Researcher: One residue stands out at this site: a proline in a loop, exposed and rigid, with a second proline right behind it and a charged strand following. The target is an ABM domain-containing protein from a Solirubrobacterales bacterium, and the sequence here may be just one domain of it. The binder is a nanobody. These are the two starting chains.

Target sequence: MAVGLRIKFEGGTQEQYDALHSHMGVDQNPPQGLIFHSAGPIEGGWGVIDFWQSREAFDRFVQSRLQPALQELGDRTMQTPPDVREFPVHNITKP
Starting nanobody: QVQLVESGGGLVQAGGSLRLSCAASGSTLSLYDMGWYRQAPGKERELVAAIKSSDGSTYYADSVKGRFTISRDNAKNTVYLQMNSLKPEDTAVYYCAAKFVFLPKRYWGQGTQVTVSS

Here is the predicted structure of the unmutated complex.
């Protein structure tokens, strides 16, 4: 079942996100199972709204790409664990 | 931030089994290394079992190897400790802990009491 993720990095900045996003090469090599990725500033930090074909696909991306990138970048990227709220995706409408 | 709630503790006779649960909210457990700790009366809190977020590899204290099993269910955002062949020395308050991989802080649940009678 496809999942939606509402993610907040408390205190996160555009620079911290850009370092992480470019390091992982997501635009050049999108993770398998990613449906849609969006990110931008929100009150109190940085927000991400993702849709994935399955929770497993997201977890594989976390293990294989996100965690190594966080470790390599250290203090150049997000400095707090993200808040993550998952919801099951019933329907997607595309233009 | 991540919040943890343990359940499944209780009174059990030696040789019995219990399954502890640690339900997480506010974040996803796939981002965290997870552990079960225990603290017996008059002793320091000790690590009992751990499971890494990166590859699912596990660690067990020598005193529980072969008897306890840690597992996770990402769909339910829950970590379990299956405790078999329980002994009176396993009596303790059991705590679930979460650690974001490279940051030092651990997030703790409130604990669940396990009492093993002879």
């Amino acid at each position: 079942m496809a999942v939606g993720l509402r993610i907040k990095f408390e205190g996160g900045t555009q620079e911290q996100y850009d370092a992480l996003h470019s390091h992982m090469g997501v635009d050049q090599n999108p993770p398998q199972g990613l449906i849609f990725h969006s990110a931008g500033p929100i009150e109190g930090g940085w927000g991400v709204i993702d849709f994935w074909q399955s929770r497993e696909a997201f977890d594989r991306f976390v293990q294989s790409r996100l965690q190594p990138a966080l470790q390599e970048l250290g203090d150049r990227t997000m400095q707090t664990p993200p808040d993550v709220r998952e919801f099951p995706v019933h329907n997607i409408t595309k233009p | 931030q991540v919040q943890l709630v343990e359940s499944g503790g209780g009174l059990v006779q030696a040789g019995g089994s219990l399954r502890l649960s640690c339900a997480a909210s506010g974040s996803t457990l796939s981002l965290y290394d997870m552990g079960w700790y225990r603290q017996a009366p008059g002793k320091e809190r000790e690590l009992v079992a751990a499971i890494k977020s990166s590859d699912g590899s596990t660690y067990y204290a020598d005193s529980v190897k072969g008897r306890f099993t840690i597992s996770r269910d990402n769909a339910k955002n829950t970590v379990y400790l299956q405790m078999n062949s329980l002994k009176p020395e396993d009596t303790a308050v059991y705590y679930c802990a979460a650690k974001f991989v490279f940051l030092p802080k651990r997030y703790w649940g409130q604990g669940t009491q396990v009492t093993v009678s002879s």

Researcher: Both are numbered sequentially along the chain shown, so antibody numbering schemes don't apply. What surrounds that proline, Pro81?

Modeller: Everything I say about structure or binding is computed; nothing here has been measured. In the starting model, three aromatic residues of the nanobody rest against the target's Pro81: Tyr32 in the first binding loop (CDR1), and Phe100 and Tyr107 in the third (CDR3). Phe100 also reaches the target's Leu70 and Pro82. On one side lies a helical face with Phe58, Val62, Leu66, Gln67 and Leu70; on the other, the strand Asp83, Val84, Arg85. CDR1 spans helix and strand, while the second loop, CDR2, reaches Gln67 through Ser53.

Researcher: The first trial changes four residues of the starting design: p.Thr28Ile, p.Ser30Gly and p.Tyr32Phe in CDR1, and p.Phe102Leu in CDR3. What happens?

Modeller: Predicted affinity increases, and this becomes the best design so far. Thr28 hydrogen-bonds to the target's Arg55 and touches Val84; Ile28 gives up that bond and lies against Phe58, Val62 and Val84. Gly30 loses Ser30's contacts with Asp59. Phe32 stays on Pro81, and Leu102 stays on Leu70. A likely reason is that a greasy side chain at 28 suits its nonpolar neighbours better, but the four substitutions arrive together and the gain can't be assigned to one.

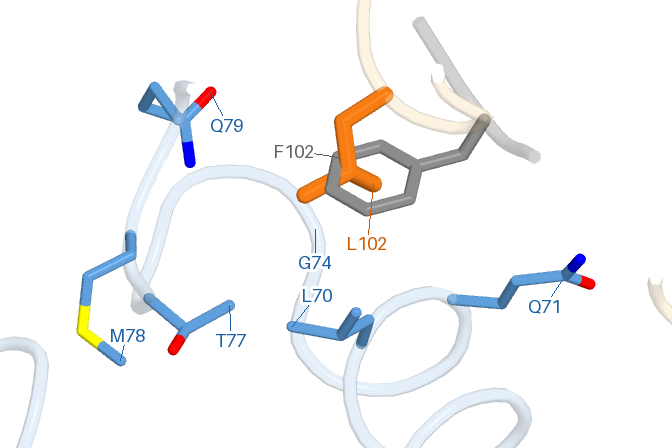
Close-up of p.Phe102Leu, with the old side chain in gray, the new one in orange and target residues Leu70, Gln71, Gly74, Thr77, Met78 and Gln79 in blue. Dashes in these pictures mark polar contacts in a single prediction; the text counts only contacts that most of the models share.

Researcher: Next come p.Leu31Ile in CDR1 and p.Tyr107Arg in CDR3, made together.

Modeller: Predicted affinity decreases sharply, so the best design so far stays. Leu31 touches the target's Val62, Leu66, Gln67 and Pro82. Ile31 keeps only Val62 and Pro82, though its backbone gains a hydrogen bond to Gln67. Tyr107 sits on Pro81, whereas Arg107 makes no lasting contact, and the whole binding pose shifts. Swapping an aromatic ring for a charged chain beside a proline may contribute, but the pair isn't separated.

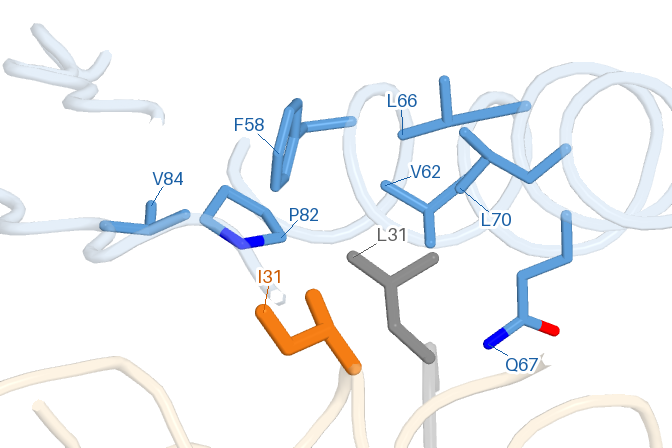
Close-up of p.Leu31Ile, with target residues Phe58, Val62, Leu66, Gln67, Leu70, Pro82 and Val84.

Researcher: What about p.Arg106Pro alone, in CDR3?

Modeller: Predicted affinity is essentially unchanged, and the design isn't carried forward. Neither Arg106 nor Pro106 holds a lasting contact with the target. Elsewhere, Leu102 picks up Gly74, while the backbone of Gln1 loses its hydrogen bond to Asp83. With residue 106 off the interface, a small effect is unsurprising.

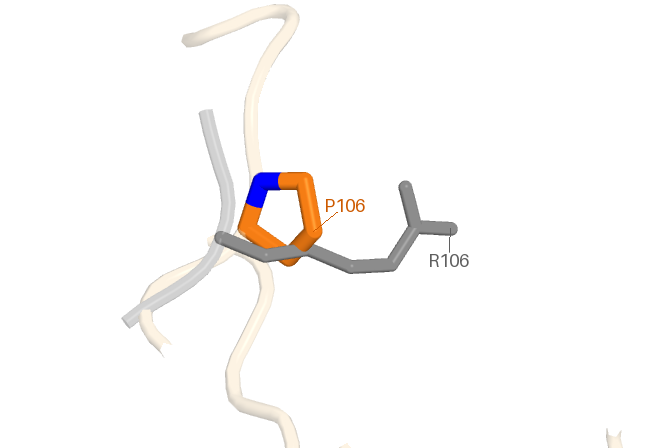
Close-up of p.Arg106Pro, where no target residue is close enough to be drawn.

Researcher: Then p.Gly26Ala, at the start of CDR1.

Modeller: This time predicted affinity decreases, and the best design so far is kept. Gly26 pairs with the target's Val84 through a hydrogen bond between the two backbones. Ala26 loses it, keeping only slight contact with the strand, and Gln1's bond to Asp83 goes too. The lost backbone pairing is the plausible cause.

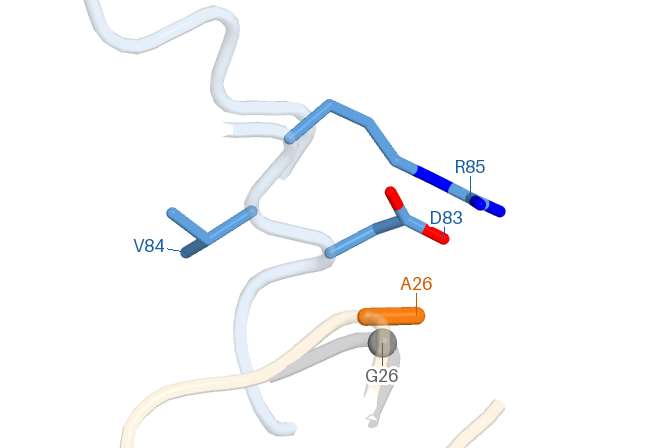
Close-up of p.Gly26Ala beside target residues Asp83, Val84 and Arg85.

Researcher: The following trial joins p.Leu29Ile in CDR1 with p.Arg106Pro in CDR3.

Modeller: Predicted affinity increases, and both substitutions are carried forward. Neither position has a lasting target contact before or after. Leu102 gains Gly74, but Gln1 loses its bond to Asp83 and Leu31 lets go of Gln67. Since p.Arg106Pro alone changes little, p.Leu29Ile or the combination seems to matter, yet the contacts don't explain how.

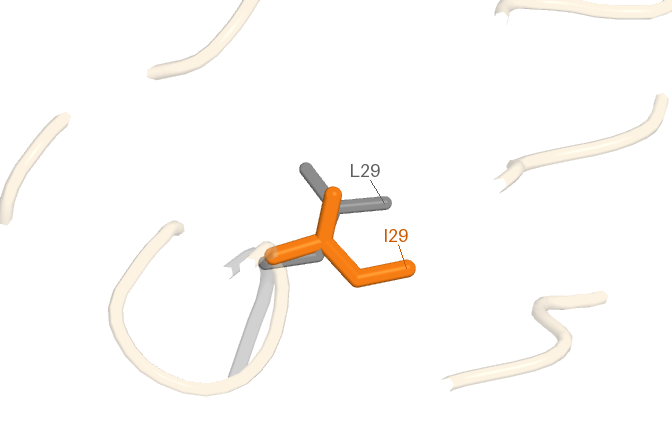
Close-up of p.Leu29Ile, where no target residue is close enough to be drawn.

Researcher: Now four together: p.Gly26Met and p.Ile28Val in CDR1, p.Ser54Ile in CDR2 and p.Leu103Phe in CDR3.

Modeller: There is a large decrease in predicted affinity, and the model can't settle on a reliable binding pose, so the best design so far stands. Before the change, Gly26 has its backbone bond to Val84, Ile28 fills the space by Phe58, Val62 and Val84, and Ser54 and Leu103 graze the target lightly. Without a trustworthy pose there are no new contacts to read. Bulk at 26, 54 and 103 may be hard to fit, but no single substitution can be blamed.

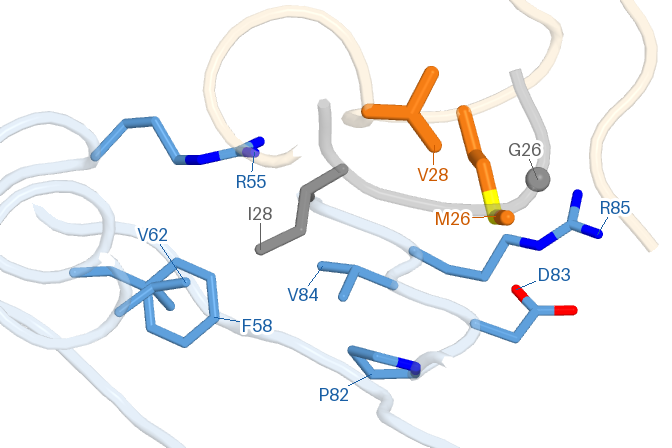
Close-up of p.Gly26Met and p.Ile28Val, with target residues Arg55, Phe58, Val62, Pro82, Asp83, Val84 and Arg85.

Researcher: How does CDR1 respond to p.Ser27Met with p.Leu31Phe?

Modeller: Predicted affinity decreases sharply, again without a dependable pose, and neither substitution is kept. In the best design so far, Ser27's side chain hydrogen-bonds to the backbone of the target's Pro82, and Leu31 rests on Val62, Leu66 and Pro82. Methionine can't replace serine's hydroxyl, and phenylalanine is bulkier than leucine; either could hurt, and the trial doesn't tell them apart.

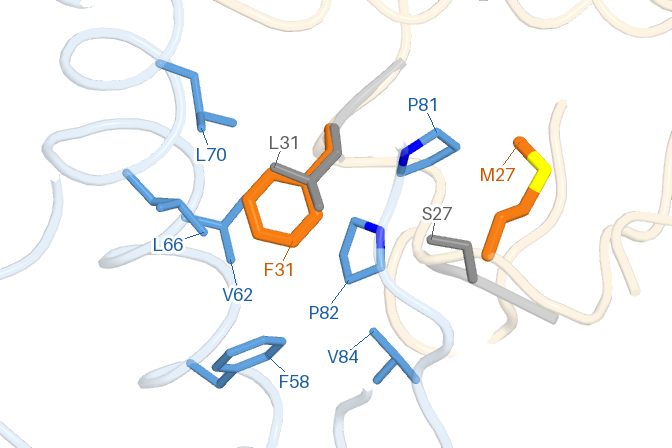
Close-up of p.Leu31Phe and p.Ser27Met laid onto the earlier design's pose, with target residues Phe58, Val62, Leu66, Leu70, Pro81, Pro82 and Val84.

Researcher: And p.Leu31Tyr in CDR1 with p.Ser54Asp in CDR2?

Modeller: The best design so far holds its place, because predicted affinity decreases by a large margin and the pose is once more unreliable. Leu31 has the same three nonpolar neighbours as before, and Ser54 only brushes Gln63, Gln67 and Gln71. Tyrosine brings size and a polar hydroxyl to a greasy patch, which is a reasonable suspicion, though aspartate's charge could also play a part.

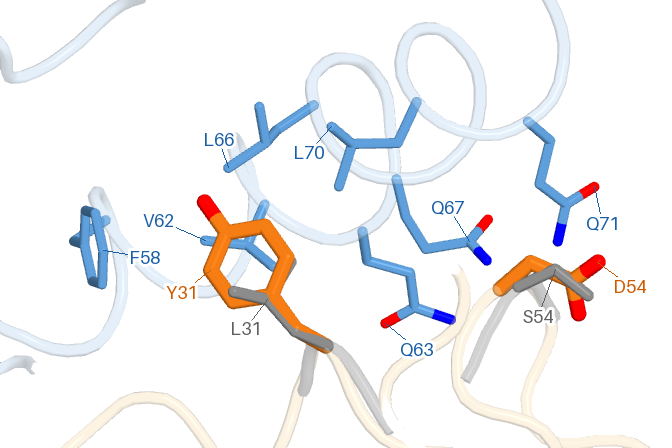
Close-up of p.Leu31Tyr and p.Ser54Asp laid onto the earlier design's pose, with target residues Phe58, Val62, Gln63, Leu66, Gln67, Leu70 and Gln71.

Researcher: The next trial is a single substitution in CDR1, p.Phe32Tyr, which restores the starting residue.

Modeller: Predicted affinity decreases, so phenylalanine remains. Both rings lie on the target's Pro81, and the tyrosine version even gains a backbone hydrogen bond from Ser54 to Gln63. The contact list therefore doesn't account for the drop. The only chemical difference is the added hydroxyl, so its polarity may be unwelcome here.

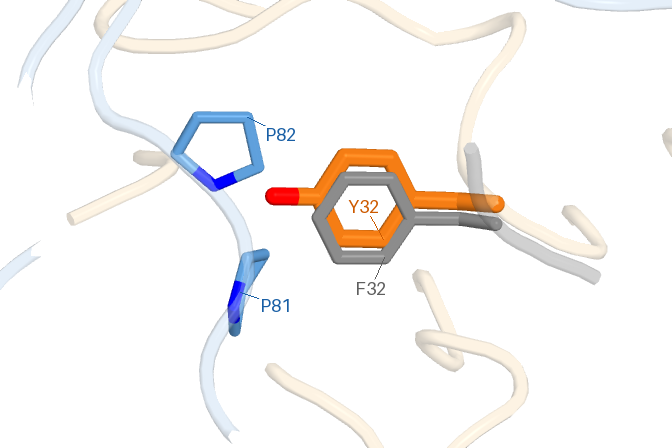
Close-up of p.Phe32Tyr, with target residues Pro81 and Pro82.

Researcher: Then p.Gly26Arg in CDR1 together with p.Leu103Ser in CDR3.

Modeller: Predicted affinity increases, and the pair becomes part of the best design so far. Arg26 keeps the backbone bond to Val84 that Ala26 loses, and its side chain lies along the target's Arg85 despite the matching charge. Ser103 makes only light contact with Gln79, giving up Leu103's slight touch on Pro81, while Val101 gains Leu70. Attraction to the nearby acidic Asp83 could offset the repulsion from Arg85, but the two substitutions aren't tested apart.

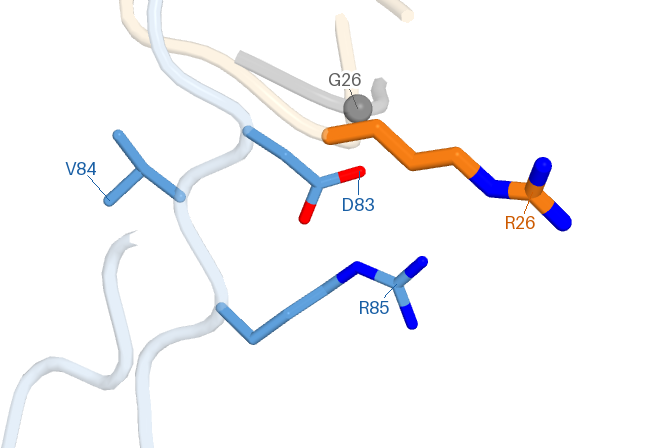
Close-up of p.Gly26Arg beside target residues Asp83, Val84 and Arg85.

Researcher: What does p.Phe100Leu do in CDR3, on its own?

Modeller: It brings a large decrease in predicted affinity and leaves no reliable pose, so Phe100 stays. That ring touches the target's Leu70, Gln79, Thr80, Pro81 and Pro82, more residues than any other side chain in the loop. Leucine is also nonpolar, so the loss probably reflects the missing size and aromatic character.

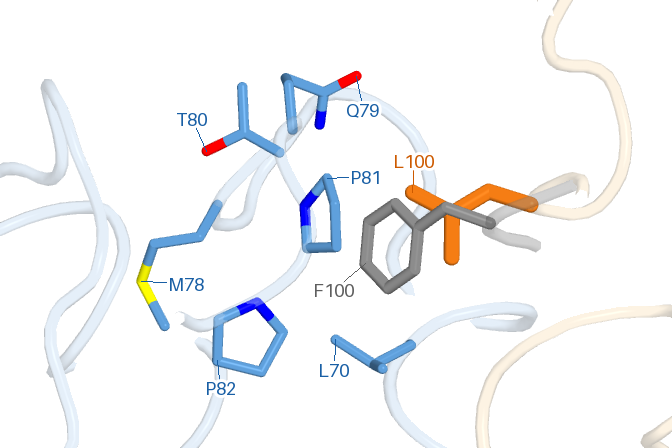
Close-up of p.Phe100Leu laid onto the earlier design's pose, with target residues Leu70, Met78, Gln79, Thr80, Pro81 and Pro82.

Researcher: Back to CDR1, with p.Phe32Leu alone.

Modeller: Predicted affinity hardly moves, and the best design so far keeps its phenylalanine. Leu32 loses its hold on Pro81, but the framework residue Val2 moves onto that proline, Ile28 reaches Pro82 and Leu31 reaches Leu70. Against that, Arg26 leaves Arg85, Ser27 loses its bond to Pro82 and Phe100 its contact there. These gains and losses may roughly cancel.

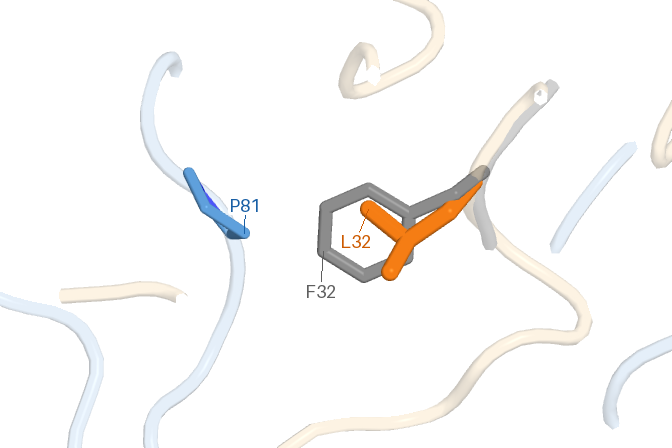
Close-up of p.Phe32Leu, with target residue Pro81.

Researcher: In CDR3, p.Leu102Pro is tried as a single substitution.

Modeller: Predicted affinity increases, making this the best design so far. Pro102 keeps Leu70 and Gly74, adds Thr77, and its backbone hydrogen-bonds to the target's Gln79. Arg26 now also reaches Asp83, and Leu31 reaches Leu70, although Ser27 loses its bond to Pro82. The added contacts around 102 are the likeliest explanation.

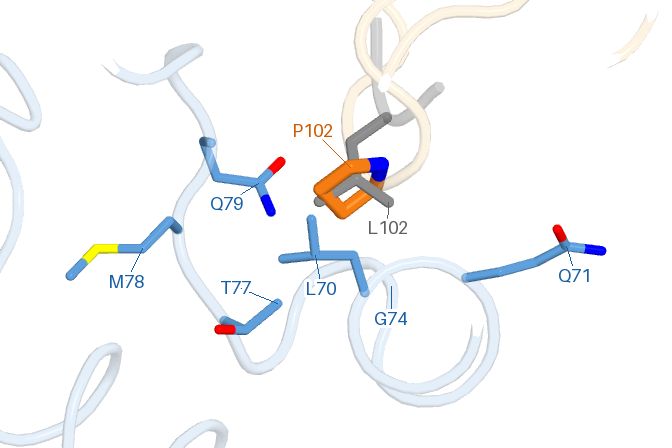
Close-up of p.Leu102Pro, with target residues Leu70, Gln71, Gly74, Thr77, Met78 and Gln79.

Researcher: Next, p.Ser27Thr in CDR1 and p.Ser53Asn in CDR2.

Modeller: Predicted affinity decreases sharply, and both serines stay. Locally little seems wrong: Thr27 hydrogen-bonds to the backbone of Pro82, and Asn53 keeps Ser53's hydrogen bond and contact with Gln67. The losses lie elsewhere, as Arg26 leaves Arg85, Pro102 loses its backbone bond to Gln79 and Ser103 its contact there. Both new side chains are larger, which may disturb the fit, but the contacts don't fully explain so big a drop.

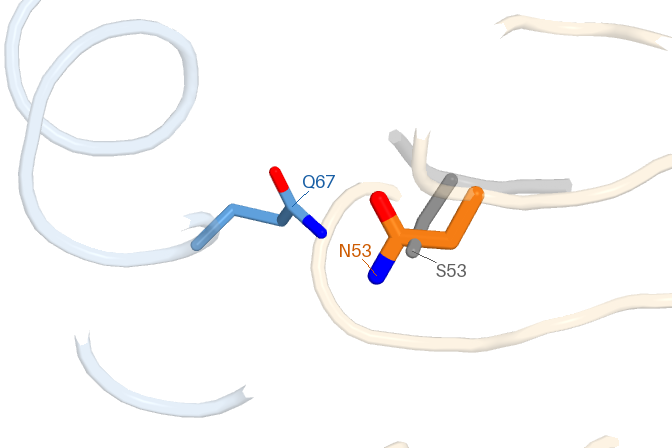
Close-up of p.Ser53Asn, with target residue Gln67.

Researcher: Four again: p.Ile28Val in CDR1, p.Ser54Thr in CDR2, and p.Phe100Tyr and p.Ser103Lys in CDR3.

Modeller: None is carried forward, since predicted affinity decreases by a large margin. Val28 loses the target's Val62. Tyr100 loses Leu70, though its side chain gains hydrogen bonds to the backbone of Met78 and Thr80. Lys103 gives up Ser103's hydrogen bond to the backbone of Gln79, and Thr54 still makes only light contact. Smaller nonpolar contact at 28 and 100 may matter, but the shares can't be divided.

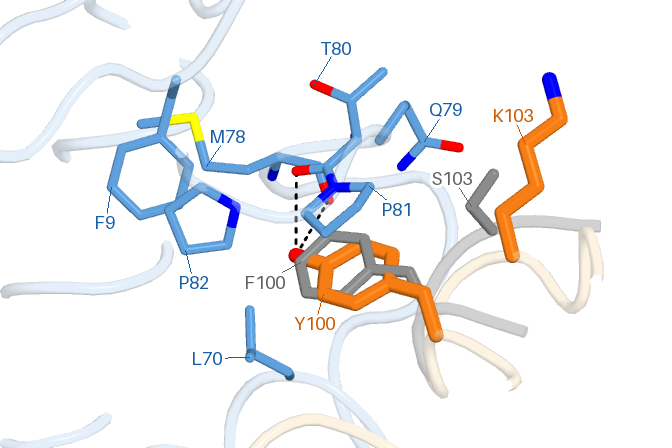
Close-up of p.Phe100Tyr and p.Ser103Lys, with target residues Phe9, Leu70, Met78, Gln79, Thr80, Pro81 and Pro82.

Researcher: And p.Arg26Asp with p.Leu31Gln in CDR1, plus p.Phe100Tyr and p.Pro102Asn in CDR3?

Modeller: Predicted affinity again decreases sharply, leaving the best design so far in place. Arg26 forms a salt bridge with the target's Asp83; Asp26 has no lasting contact and carries the same charge as Asp83. Gln31 keeps only Val62 and a backbone bond to Gln67. Tyr100 loses Gln79 and Thr80, while Asn102 trades Thr77 and its backbone bond for side-chain bonds to the backbone of Gly74 and Met78. The charge reversal is a natural suspect, but only one of four.

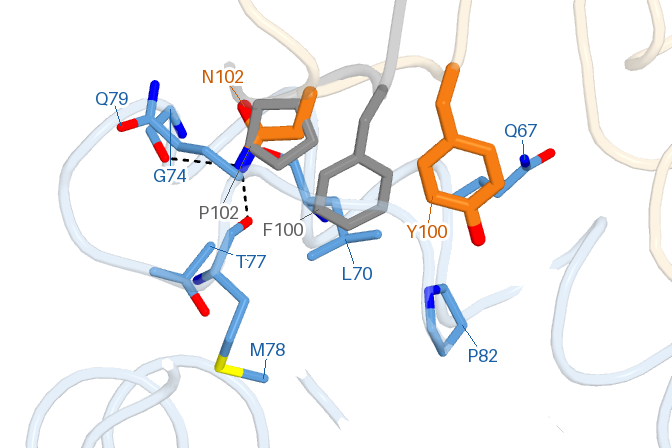
Close-up of p.Phe100Tyr and p.Pro102Asn, with target residues Gln67, Leu70, Gly74, Thr77, Met78, Gln79 and Pro82.

Researcher: Then p.Ser53Gly in CDR2 with p.Ser103Asn in CDR3.

Modeller: A large decrease in predicted affinity follows, and both serines remain. Gly53 has no side chain to hold Gln67, and only its backbone bonds to Gln63. Asn103 keeps the bond to the backbone of Gln79 but loses the wider contact, and Pro102 loses Thr77 and its own bond to Gln79. Losing the serine hydroxyl at 53 may weigh in, though the pair is untested separately.

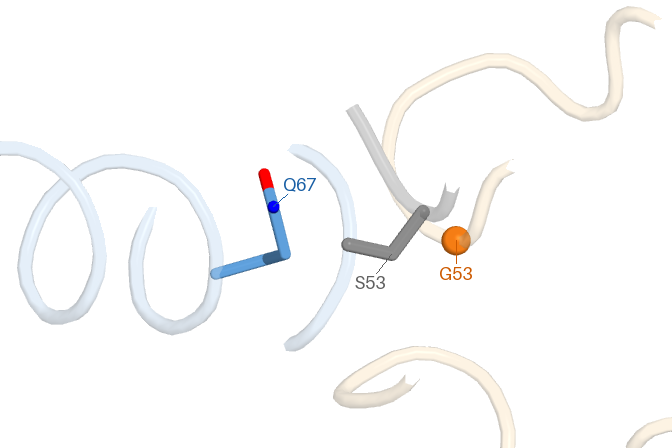
Close-up of p.Ser53Gly, with target residue Gln67.

Researcher: Which design stands at the end, and how does it compare with the start?

Modeller: The overall best is the one made by p.Leu102Pro, with the earlier gains beneath it. Its predicted affinity is far higher than the starting design's, and its modelled interface is confident.

Final nanobody: QVQLVESGGGLVQAGGSLRLSCAASRSIIGLFDMGWYRQAPGKERELVAAIKSSDGSTYYADSVKGRFTISRDNAKNTVYLQMNSLKPEDTAVYYCAAKFVPSPKPYWGQGTQVTVSS

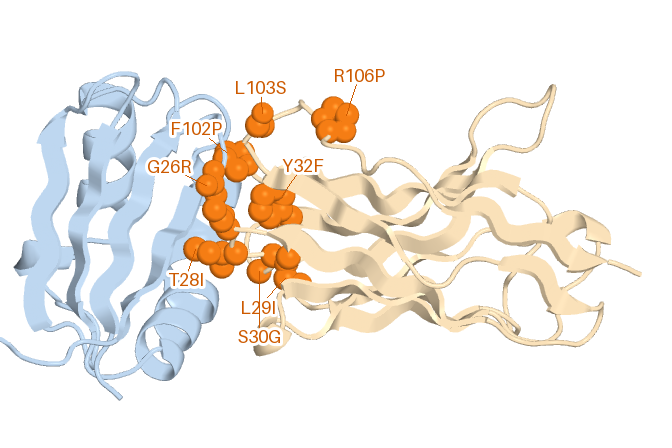
The whole final complex, with the target in pale blue, the binder in pale orange and the side chains that differ from the start as orange spheres.

Researcher: So what does this target want from a binder?

Modeller: The predictions favor a greasy core framed by a few well-placed polar contacts. Position 100 wants phenylalanine against Leu70 and the two prolines: leucine alone fails badly, and tyrosine appears only in groups that do poorly. Position 31 favors leucine, since isoleucine, phenylalanine, tyrosine and glutamine all sit in sharply weaker designs, though never alone. Isoleucine at 28 suits Phe58, Val62 and Val84; valine there is tested only in company. At 32, phenylalanine or leucine serves better than tyrosine.

Around that core, position 26 should keep its backbone bond to Val84. Arginine can do so while meeting Asp83, whereas alanine loses the bond, and methionine and aspartate belong to groups that fall sharply. Proline is favored at 102, small serines at 53 and 103 look suited to Gln67 and Gln79, and an aromatic at 107 looks safer than arginine. The predictions advise against extra bulk or misplaced charge at these contacts, with the caution that much of this evidence comes from substitutions made together.